# Reading the strand-and-helix face of a DUF1902 domain

A tyrosine sits on one of the target's strands, its broad ring offering a binder both a greasy face and a polar neighborhood. Around it lie leucines and a cysteine, with an acidic helix nearby. A binder therefore has to satisfy oily and charged surfaces at once.

The target is a DUF1902 domain-containing protein from unclassified Nitrospira, and the binder is a small protein of 69 residues. A structure prediction model supplied every pose and every outcome below; no assay measured any of them, and whether any of these designs really binds is unknown.

Target sequence: MKKPASVTLNVLGVREGETWCAIALEMSLLGYGKTFEKAFEDLQETIIAQVTYAIDHHQTIDHIFIPAEPHYFELHARLKSEALKNRFLNRIQSQQTVYRVGSMRVPRIKASSRPEPQPVS

Starting binder sequence: EPKIPIPFPKNLLDPEAMRLFQQFQKEARKILRDPKKSKEEIREEVRELAREFLEKNPNKFEPRYFFRV

The predicted pose of the binder on its target:
């Protein structure tokens, strides 16, 4: 459909001590929480704020898409492969307490400052 | 089992540093969404907040993880 582009971000969660950190790999933005779900929610708020700012200031996607270091993408791919393999083999994942993988759609927010053709008045 | 560095903080998983950065992000988000501030006020305030944070926390956070303003 002809809608403004919607992008899916790869999310990596890492737990240290009592705190989870979630990172959106394509944007290098972070969220934190006591659970992965809370860290993911915090990350979502951060991304919404960044995207809203970028739209309001006419910044391009290239300005806000700063990828994380390649080794995080490699870890994410490995963890995703292990999760798929474990589901296929009907096994319990042994590493889920330290790492999590997920995905997040970039929220589509209506640009309040986006130029529109002005009607003749 | 390869050693994989954590994206925040640099090479150390310091709970205090993580808490401080989360608080910094929450404050920045409030500025970014303040309807009473002009676009230039928002940009300047977020940049100042980030600068102060980096000065108080040297070598703990890479700029790539900060809001782009």
């Amino acid at each position: 459909m002809k809608k403004p582009a919607s992008v899916t971000l790869n999310v990596l969660g890492v737990r240290e001590g009592e705190t989870w950190c979630a990172i959106a790999l394509e944007m290098s933005l972070l969220g934190y929480g006591k659970t992965f779900e809370k860290a993911f929610e915090d990350l979502q708020e951060t991304i919404i704020a960044q995207v809203t700012y970028a739209i309001d200031h006419h910044q391009t996607i290239d300005h806000i898409f700063i990828p994380a270091e390649p080794h995080y993408f490699e870890l994410h791919a490995r963890l995703k492969s292990e999760a798929l393999k474990n589901r296929f083999l009907n096994r319990i994942q042994s590493q889920q307490t330290v790492y999590r993988v997920g995905s997040m759609r970039v929220p589509r927010i209506k640009a309040s400052s986006r130029p529109e053709p002005q009607p003749v008045s | 089992e390869p050693k994989i560095p954590i994206p925040f903080p640099k090479n150390l998983l310091d709970p205090e540093a993580m808490r401080l950065f989360q608080q910094f992000q929450k404050e920045a988000r409030k500025i970014l969404r303040d309807p009473k501030k002009s676009k230039e006020e928002i940009r300047e305030e977020v940049r100042e907040l980030a600068r102060e944070f980096l000065e108080k926390n040297p070598n703990k956070f890479e700029p790539r993880y900060f809001f782009r303003v």

The tyrosine is the target's Tyr32. In the starting design, the binder's second helix covered it with Met18, Phe21 and Gln22, while Arg29 farther along formed a salt bridge with the target's Asp42. The binder's C-terminal loop added Tyr65, Phe67 and Arg68. Each candidate below is compared with the baseline, meaning the best design up to that point.

## Leu12→Ala + Phe21→Met

For the Leu12→Ala + Phe21→Met candidate, the interface with the target was predicted to bind far worse, so the baseline stayed as it was. Leu12, on the binder's first helix, had no steady target contact; Ala12 touched the target's Tyr72 and made a backbone hydrogen bond to it. Met21 still covered the target's Leu30 and Tyr32, as Phe21 had. The binder shifted, however, and Gln22 lost its hydrogen bond to the backbone of Tyr32 while Arg29 lost contact with Glu45. Those losses may account for part of the drop, but the two mutations cannot be separated.

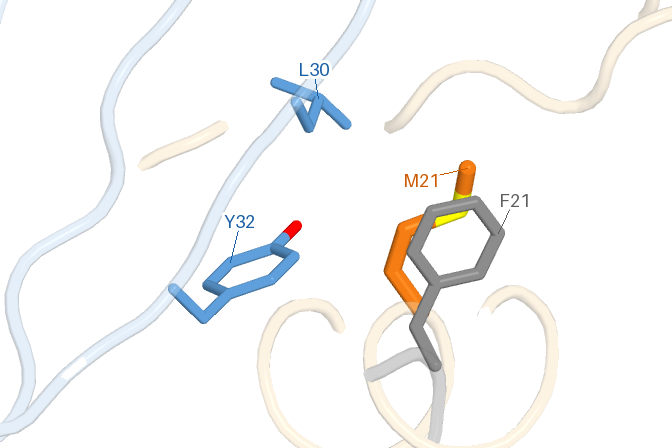
Phe21→Met on the binder, with the old side chain in gray, the new one in orange and the target's Leu30 and Tyr32 in blue. Throughout, dashed lines are the polar contacts of just the one model drawn; the text goes by what most predictions agree on, which may be fewer bonds.

## Met18→Asn + Lys39→Tyr + Glu62→Leu

The predicted verdict on Met18→Asn + Lys39→Tyr + Glu62→Leu was strongly destabilizing for binding, and the baseline was kept. Met18 had rested on the target's Thr19 and Tyr32. Lys39, on the third helix, had touched His57 and hydrogen-bonded to the backbone of Asp56, while Glu62 sat in a loop near the like-charged Glu69. The model could not place this candidate reliably, so its new contacts cannot be read. Asparagine's polarity may suit the greasy side of Tyr32 poorly, though any of the three mutations could be responsible.

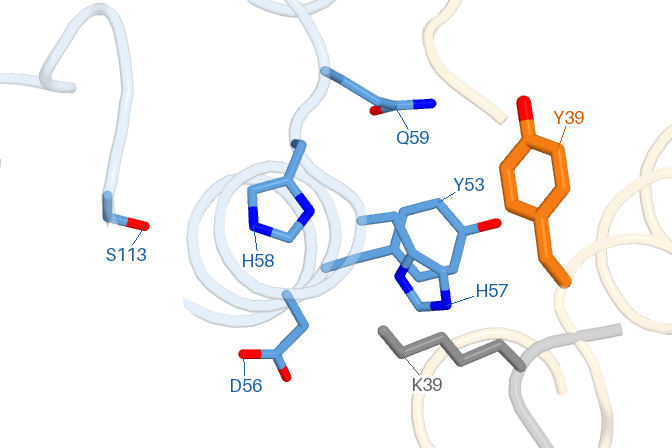
Lys39→Tyr on the binder, near the target's Tyr53, Asp56, His57, His58, Gln59 and Ser113.

## Phe21→Leu + Arg68→Leu

Here is what Phe21→Leu + Arg68→Leu was predicted to do to this binder: it lowered affinity by a large margin, leaving the baseline unchanged. Phe21 had packed against the target's Leu30 and Tyr32. Arg68, in the C-terminal loop, had reached the backbones of Met27 and Ile64 with its side chain while lying along Leu29, Gln50, Ile64 and Ile66. Again no dependable pose emerged. Leucine cannot form arginine's side-chain hydrogen bonds, a likely handicap, but the loss of Phe21's aromatic ring came in the same candidate.

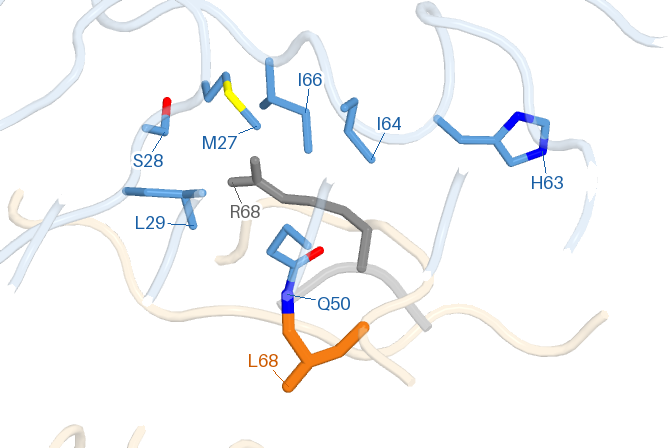
Arg68→Leu on the binder, near the target's Met27, Ser28, Leu29, Gln50, His63, Ile64 and Ile66.

## Phe24→Tyr + Arg51→Lys + Tyr65→His

With Phe24→Tyr + Arg51→Lys + Tyr65→His introduced, the binder's predicted affinity for the target fell sharply, and the mutations were not carried forward. Phe24 on the second helix and Arg51 on the third had no steady target contacts. Tyr65, in the C-terminal loop, had nestled against the target's Ile23, Ser28 and Leu30. The model gave no trustworthy placement for the new side chains. Histidine is smaller and more polar than tyrosine, which may make it a poorer partner for this largely oily patch.

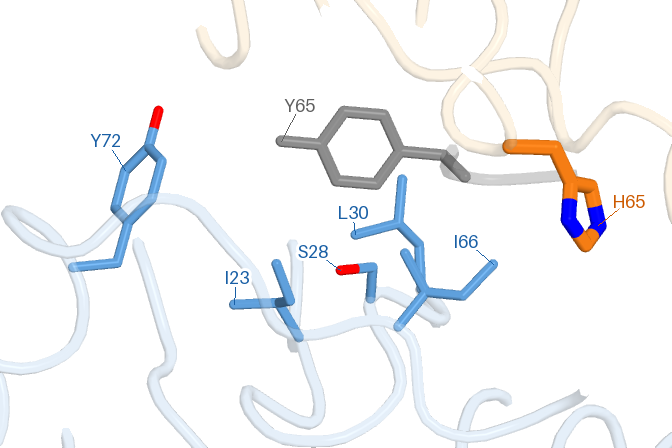
Tyr65→His on the binder, laid onto the earlier design's pose, with the target's Ile23, Ser28, Leu30, Ile66 and Tyr72.

## Pro2→Asn + Lys39→Asn

The predicted binding verdict for Pro2→Asn + Lys39→Asn in the binder was much worsened, so the baseline held. Pro2, near the start of the chain, had leaned on the target's Arg78; Asn2 made no steady contact. Asn39 still touched His57 but gave up lysine's hydrogen bond to the backbone of Asp56. These are modest changes at the edge of the interface, and they do not convincingly explain so large a predicted loss.

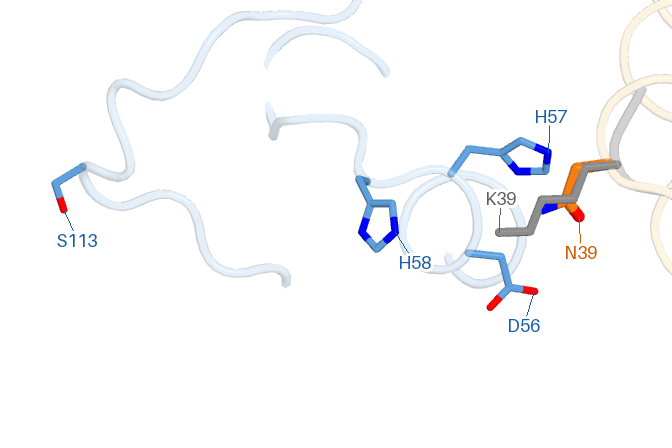
Lys39→Asn on the binder, near the target's Asp56, His57, His58 and Ser113.

## Pro7→Ser + Pro9→Leu + Lys39→Glu

For the Pro7→Ser + Pro9→Leu + Lys39→Glu candidate, the interface with the target was predicted to bind better, and all three mutations entered the baseline. On the first helix, Pro7's slight contact with the target's Tyr72 disappeared with serine, while Leu9 gained a contact with that same tyrosine. Glu39 kept His57 but lost the hydrogen bond to Asp56's backbone, as Asn39 had. Elsewhere, Tyr65 gained a hydrogen bond to Glu69. Leu9's greasy contact with Tyr72 may have helped, but the gain belongs to the set.

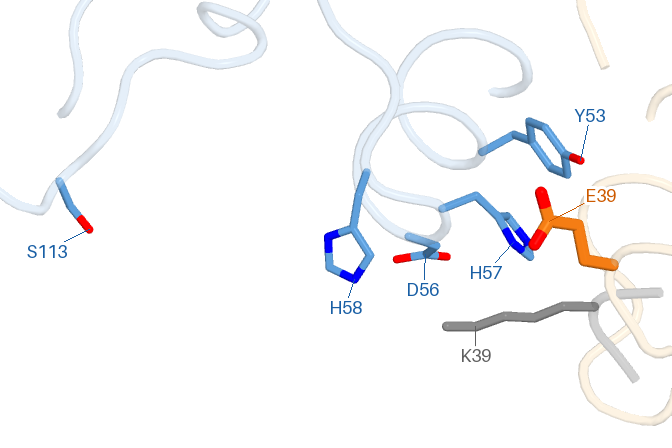
Lys39→Glu on the binder, near the target's Tyr53, Asp56, His57, His58 and Ser113.

## Arg29→Asn + Ile42→Tyr + Tyr65→His

The predicted verdict on Arg29→Asn + Ile42→Tyr + Tyr65→His was strongly destabilizing for binding, and the baseline stayed put. Arg29, on the second helix, had paired with the target's Asp42, hydrogen-bonded to Thr46 and covered Glu45 and Ala49. Ile42, on the third helix, had pressed on Tyr53, and Tyr65 had contacted Ser28, Leu30 and Glu69. In the new, different pose, none of the replacements held a steady contact. Asparagine carries no charge to pair with Asp42, a plausible contributor alongside the other two changes.

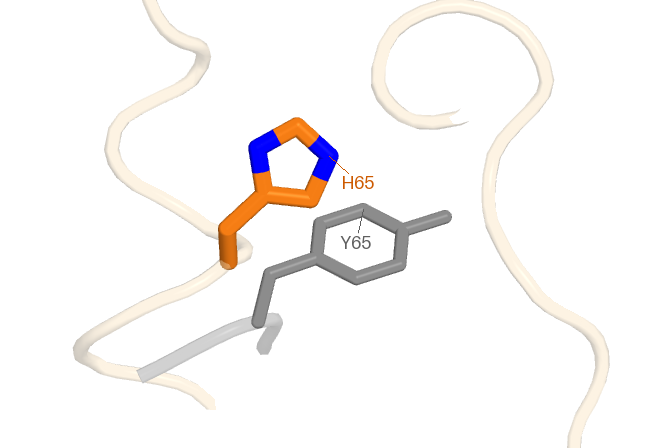
Tyr65→His, with the old binder laid onto the new pose; no target residue is close enough to be drawn.

## Ile4→Met + Leu32→Ile + Val69→Ala

Here is what Ile4→Met + Leu32→Ile + Val69→Ala was predicted to do to this binder: it lowered affinity greatly, so none of it was kept. In the N-terminal loop, Met4 retained the target's His71 and Leu75 and added Glu74. Ile32, on the second helix, kept Ala49 and Tyr53. At the C-terminus, Ala69 still met Tyr53 and gained a backbone hydrogen bond to Gln59. Nearby, Phe67 lost Thr46, and Arg68 lost its packing on Gln50 and Ile64. Alanine's smaller side chain may have loosened this end, but the surviving contacts leave the size of the drop largely unexplained.

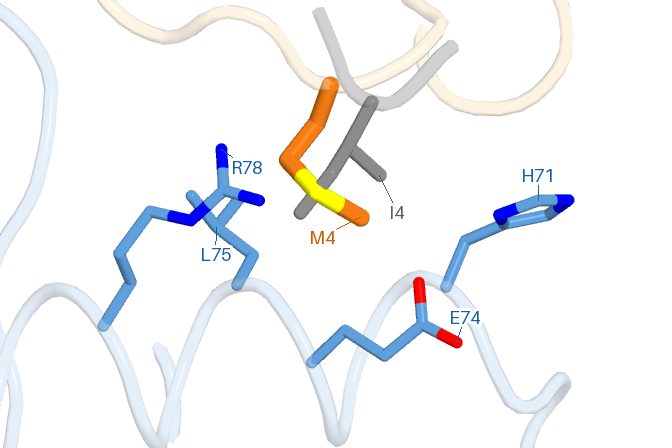
Ile4→Met on the binder, near the target's His71, Glu74, Leu75 and Arg78.

## Asp14→Glu + Met18→Ala

With Asp14→Glu + Met18→Ala introduced, the binder's predicted affinity for the target rose, and both mutations joined the baseline. Residue 14, in the loop after the first helix, had no steady target contact as either aspartate or glutamate. Met18, on the second helix, had touched the target's Thr19 and Tyr32; Ala18 kept only Tyr32. The contacts at these positions do not explain the gain. They do suggest that a large side chain at position 18 was not essential.

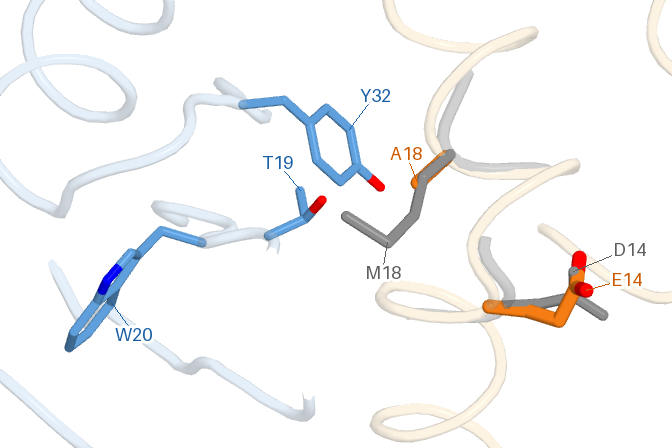
Met18→Ala and Asp14→Glu on the binder, near the target's Thr19, Trp20 and Tyr32.

## Ile4→Leu + Glu62→Pro + Val69→Ile

The predicted binding verdict for Ile4→Leu + Glu62→Pro + Val69→Ile in the binder was steady, so the baseline did not change. Ile4 had rested on the target's His71, whereas Leu4 turned to Leu75. Pro62 removed a negative charge near Glu69 and made only slight contact there. Ile69 kept Val69's contact with Tyr53. Elsewhere, Leu13 lost Arg15 and Arg68 lost Leu29. The swaps at positions 4 and 69 preserved greasy character, which may be why the sum came out level.

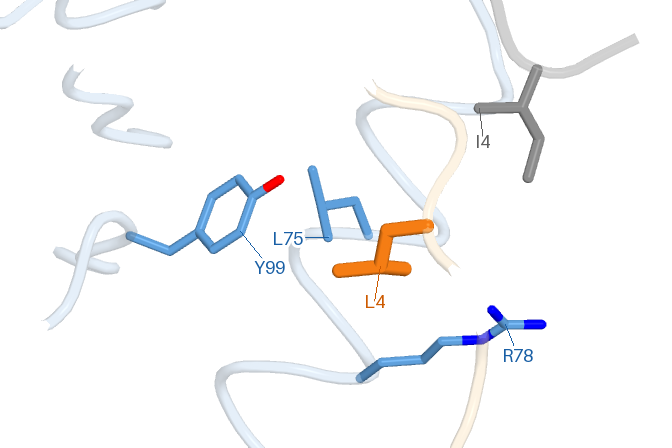
Ile4→Leu, with the old binder laid onto the new pose and the target's Leu75, Arg78 and Tyr99 shown.

## Leu32→Val + Arg64→Pro + Arg68→Met

For the Leu32→Val + Arg64→Pro + Arg68→Met candidate, the interface with the target was predicted to bind worse, and the baseline was retained. Val32 kept the target's Tyr53 but lost Ala49. In the C-terminal loop, Pro64 held on to Ser28 and gained Ile66, but lost arginine's hydrogen bond to the backbone of Pro67. Met68 preserved the backbone hydrogen bond to Gln50 and the contact with Ile66, but not the side-chain hydrogen bonds to the backbones of Met27 and Ile64. Methionine cannot replace those polar links, which probably contributed.

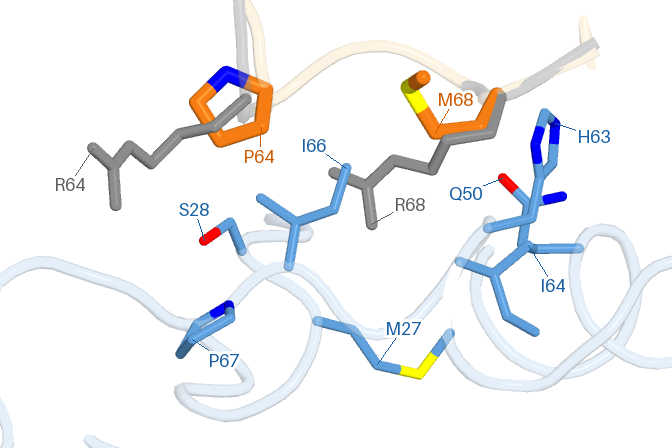
Arg68→Met and Arg64→Pro on the binder, near the target's Met27, Ser28, Gln50, His63, Ile64, Ile66 and Pro67.

## Ala18→Phe + Glu62→Arg + Val69→Phe

The predicted verdict on Ala18→Phe + Glu62→Arg + Val69→Phe was neutral for binding, leaving the baseline in place. Phe18 kept the target's Tyr32 and regained Thr19. Arg62 turned an awkward like-charge pairing into a salt bridge with Glu69. Phe69 still covered Tyr53 and added a backbone hydrogen bond to His63. Despite these extra contacts, no net gain was predicted. One possibility is that the new salt bridge adds little at this spot, though the other mutations could have masked a benefit.

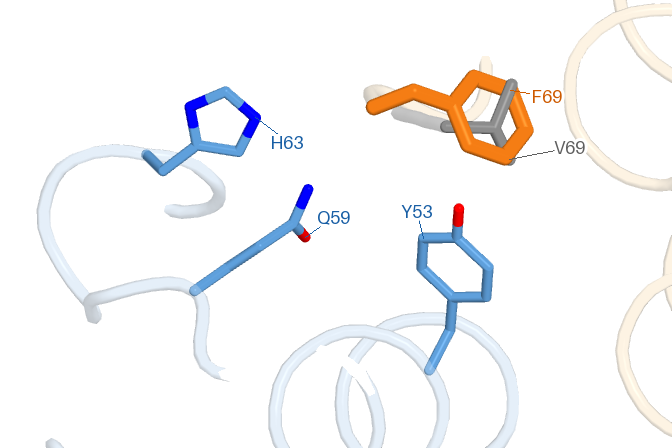
Val69→Phe on the binder, near the target's Tyr53, Gln59 and His63.

## Phe8→Pro + Lys10→Glu

Here is what Phe8→Pro + Lys10→Glu was predicted to do to this binder: it lowered affinity by a wide margin, so the baseline survived. Both residues lie on the first helix. Phe8 had only brushed the target's Tyr72, and Pro8 made no steady contact. Lys10 had formed a salt bridge with Glu16, which Glu10 could not. Leu13 also lost Arg15, and Arg68 lost Leu29. Placing a negative charge where a positive one had met Glu16 likely hurt, although proline's share is unknown.

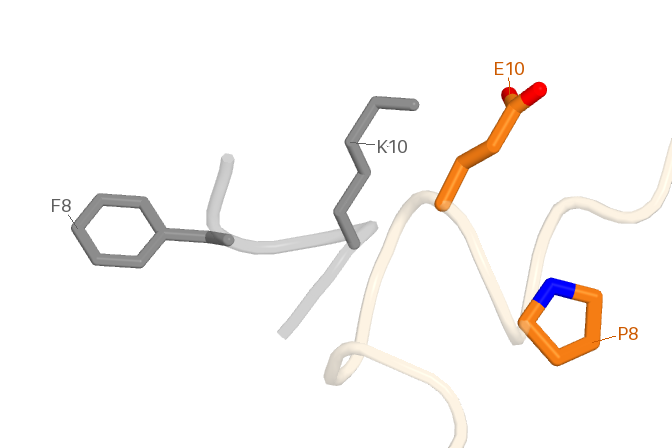
Phe8→Pro and Lys10→Glu, with the old binder laid onto the new pose; no target residue is close enough to be drawn.

## Lys10→Arg + Leu12→Met + Glu62→Asp

With Lys10→Arg + Leu12→Met + Glu62→Asp introduced, the binder's predicted affinity for the target fell, and the baseline went forward unaltered. Arg10 preserved the salt bridge with the target's Glu16. Met12 kept the backbone hydrogen bond to Tyr32 but lost leucine's contact with Cys21. Asp62 remained near the like-charged Glu69. Farther away, Phe61 lost Leu30 and Arg68 lost Leu29, while Ile6 gained Tyr72. The lost greasy contacts may matter, but nothing here singles out one mutation.

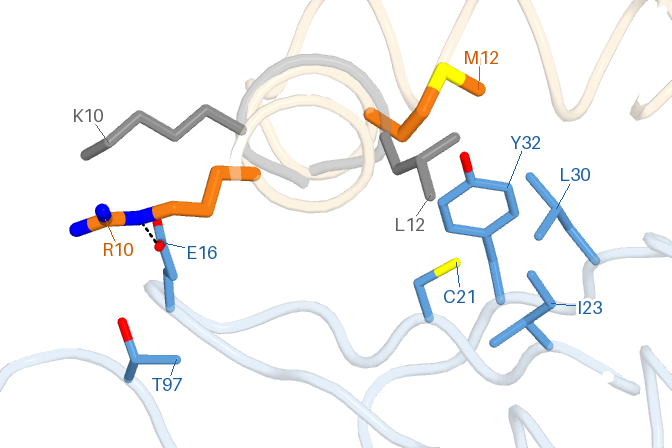
Leu12→Met and Lys10→Arg on the binder, near the target's Glu16, Cys21, Ile23, Leu30, Tyr32 and Thr97.

## Lys10→Glu + Phe21→Met

The predicted binding verdict for Lys10→Glu + Phe21→Met in the binder was severely worsened, and the baseline remained. Glu10 lost lysine's salt bridge with the target's Glu16, and Met21 no longer held Leu30 or Tyr32. Gln22 and Arg29 each lost a hydrogen bond to Asp42, although Arg29's salt bridge was not among the losses. Reversing the charge opposite Glu16 is a likely contributor, but its effect cannot be separated from losing the phenylalanine.

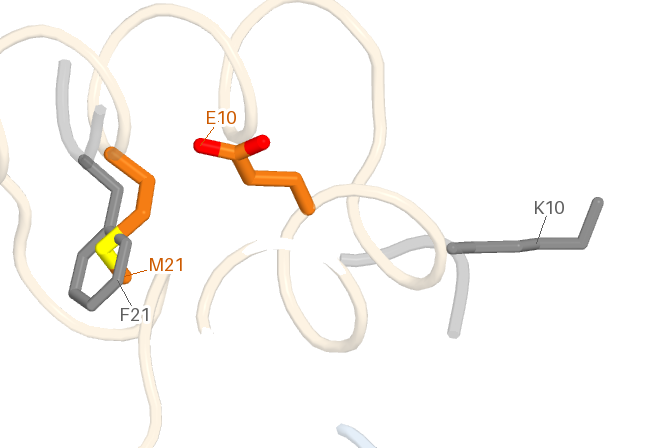
Phe21→Met and Lys10→Glu, with the old binder laid onto the new pose; no target residue is close enough to be drawn.

## Gln25→Leu + Arg29→Asp + Arg68→Leu

For the Gln25→Leu + Arg29→Asp + Arg68→Leu candidate, the interface with the target was predicted to bind far worse, so the baseline persisted. Gln25, on the second helix, had used its side chain to hydrogen-bond to the backbone of the target's Leu30. Arg29 had anchored itself to Asp42, and Arg68 had gripped the loop around Met27 and Ile64. No reliable pose was predicted for the new version. Asp29 would bring a negative charge toward Asp42, probably an unfavorable exchange, but all three polar anchors changed together.

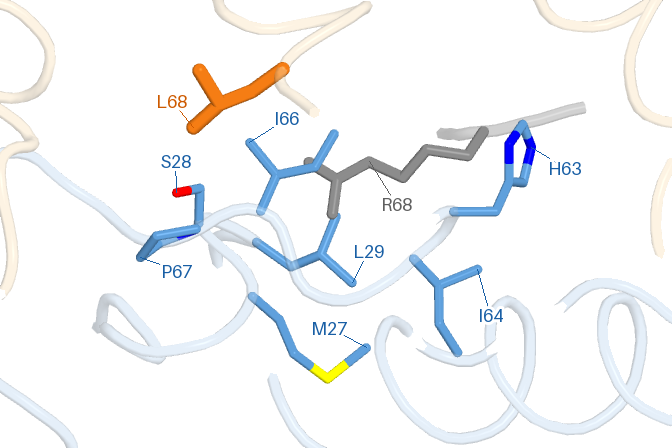
Arg68→Leu on the binder, laid onto the earlier design's pose, with the target's Met27, Ser28, Leu29, His63, Ile64, Ile66 and Pro67.

## Leu13→Gln + Phe21→Leu + Arg43→Phe

The predicted verdict on Leu13→Gln + Phe21→Leu + Arg43→Phe was strongly destabilizing for binding, and the baseline was not replaced. Leu13, at the end of the first helix, had packed among the target's Val14, Arg15, Glu16 and Cys21. Phe21 had covered Leu30 and Tyr32, while Arg43 on the third helix had only grazed Tyr53. The candidate's placement was too uncertain to read new contacts. Glutamine's polarity may fit poorly beside Val14 and Cys21, but the other mutations remain possible causes.

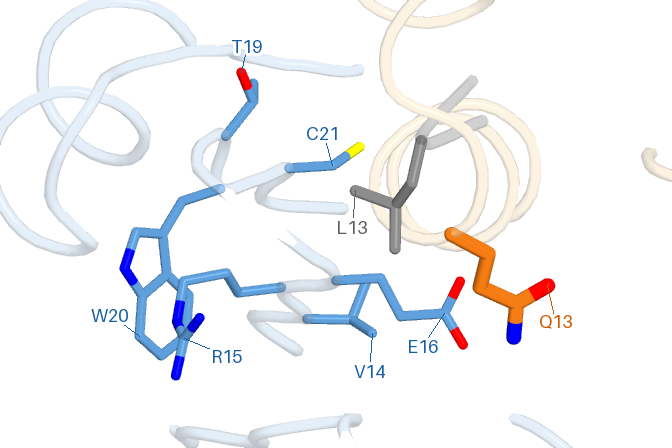
Leu13→Gln on the binder, laid onto the earlier design's pose, with the target's Val14, Arg15, Glu16, Thr19, Trp20 and Cys21.

## Leu12→Ala + Phe21→Ile

Here is what Leu12→Ala + Phe21→Ile was predicted to do to this binder: it lowered affinity heavily, and the baseline stood. Leu12 had touched the target's Cys21 and made a backbone hydrogen bond to Tyr32; Phe21 had lain against Leu30 and Tyr32. In the new, different pose, neither Ala12 nor Ile21 held a steady contact. Both replacements are smaller, and isoleucine lacks an aromatic ring, so poorer coverage of this greasy patch is a reasonable inference.

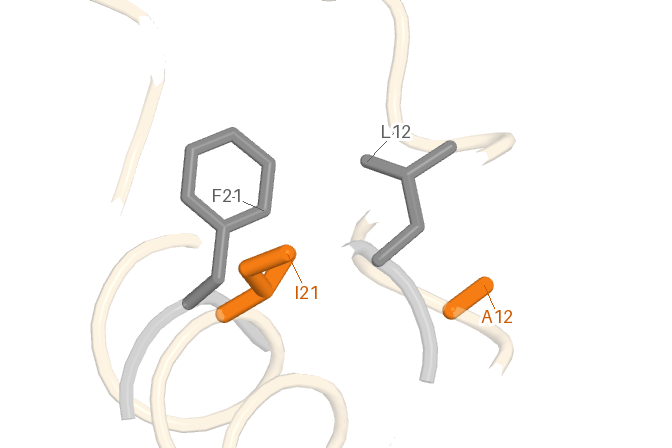
Leu12→Ala and Phe21→Ile, with the old binder laid onto the new pose; no target residue is close enough to be drawn.

## Arg64→Tyr + Arg68→Thr

With Arg64→Tyr + Arg68→Thr introduced, the binder's predicted affinity for the target dropped steeply, and the baseline was left intact. Tyr64 lost arginine's contact with Ser28 and its hydrogen bond to the backbone of Pro67. Thr68 kept a backbone hydrogen bond to Gln50 and touched His63, but gave up the rest of Arg68's network. The pose also shifted, costing Leu13 its contact with Arg15 and Gln22 its hydrogen bond to Asp42. Threonine is too short to replace arginine's reach, a likely part of the loss.

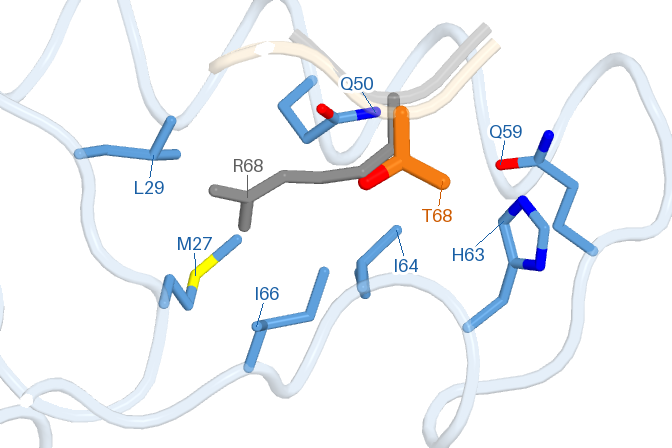
Arg68→Thr on the binder, near the target's Met27, Leu29, Gln50, Gln59, His63, Ile64 and Ile66.

## The best design

The overall best design was the baseline formed by Pro7→Ser, Pro9→Leu, Asp14→Glu, Met18→Ala and Lys39→Glu. It was predicted to bind far better than the starting design, with a confidently modelled interface.

Final binder sequence: EPKIPISFLKNLLEPEAARLFQQFQKEARKILRDPKKSEEEIREEVRELAREFLEKNPNKFEPRYFFRV

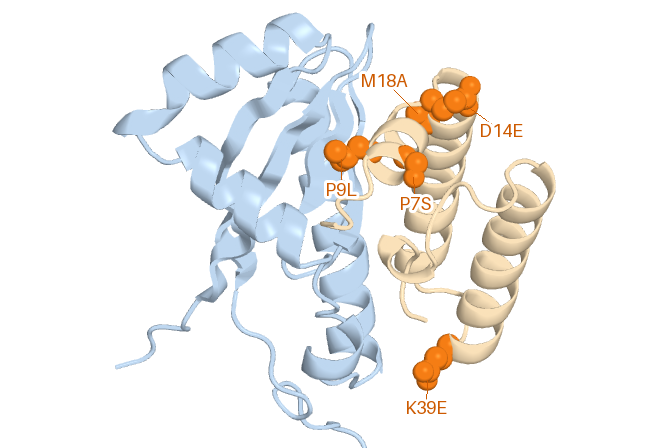
The whole final complex, with the target in pale blue, the binder in pale orange and the side chains that differ from the start as orange spheres.

## What this target wants from a binder

The predictions favor a greasy, aromatic center framed by well-placed positive charges. On the binder, Phe21 covers the target's Leu30 and Tyr32, and every candidate that replaced it with methionine, leucine or isoleucine fared far worse. Each carried other mutations too, so the case for phenylalanine is strong but not isolated. Leu12 and Leu13 extend the greasy surface toward Cys21 and Val14; alanine or methionine at 12, and glutamine at 13, appeared only in losing combinations.

Charge should follow the target's acids. A positive residue at binder position 10 suits Glu16, and glutamate there is best avoided. Arginine at 29 suits Asp42, while asparagine and aspartate both accompanied large predicted losses. Arg68 seems valuable for a different reason: its long, polar side chain reaches the backbones of Met27 and Ile64. Leucine, methionine and threonine did not reproduce that network, though none was tested alone. Tyr65 also looks worth keeping, since histidine appeared only in much weaker candidates.

Other positions appear more forgiving. Position 18 accepted alanine in an improved candidate, and a later return to a large side chain brought no net gain. Position 69 tolerated isoleucine and phenylalanine in neutral combinations, while alanine appeared in a losing one, so a larger greasy residue looks safer. At position 39, glutamate belonged to an improved set, whereas tyrosine and asparagine did not; the contacts do not explain why. Relieving the like charge between binder Glu62 and target Glu69 brought no clear benefit either.

The predictions therefore favor protecting the aromatic center and the arginine anchors first, then adjusting the edges. They also warn against counting contacts as proof of improvement: some added contacts changed nothing, and one improved candidate lost a contact at a mutated position.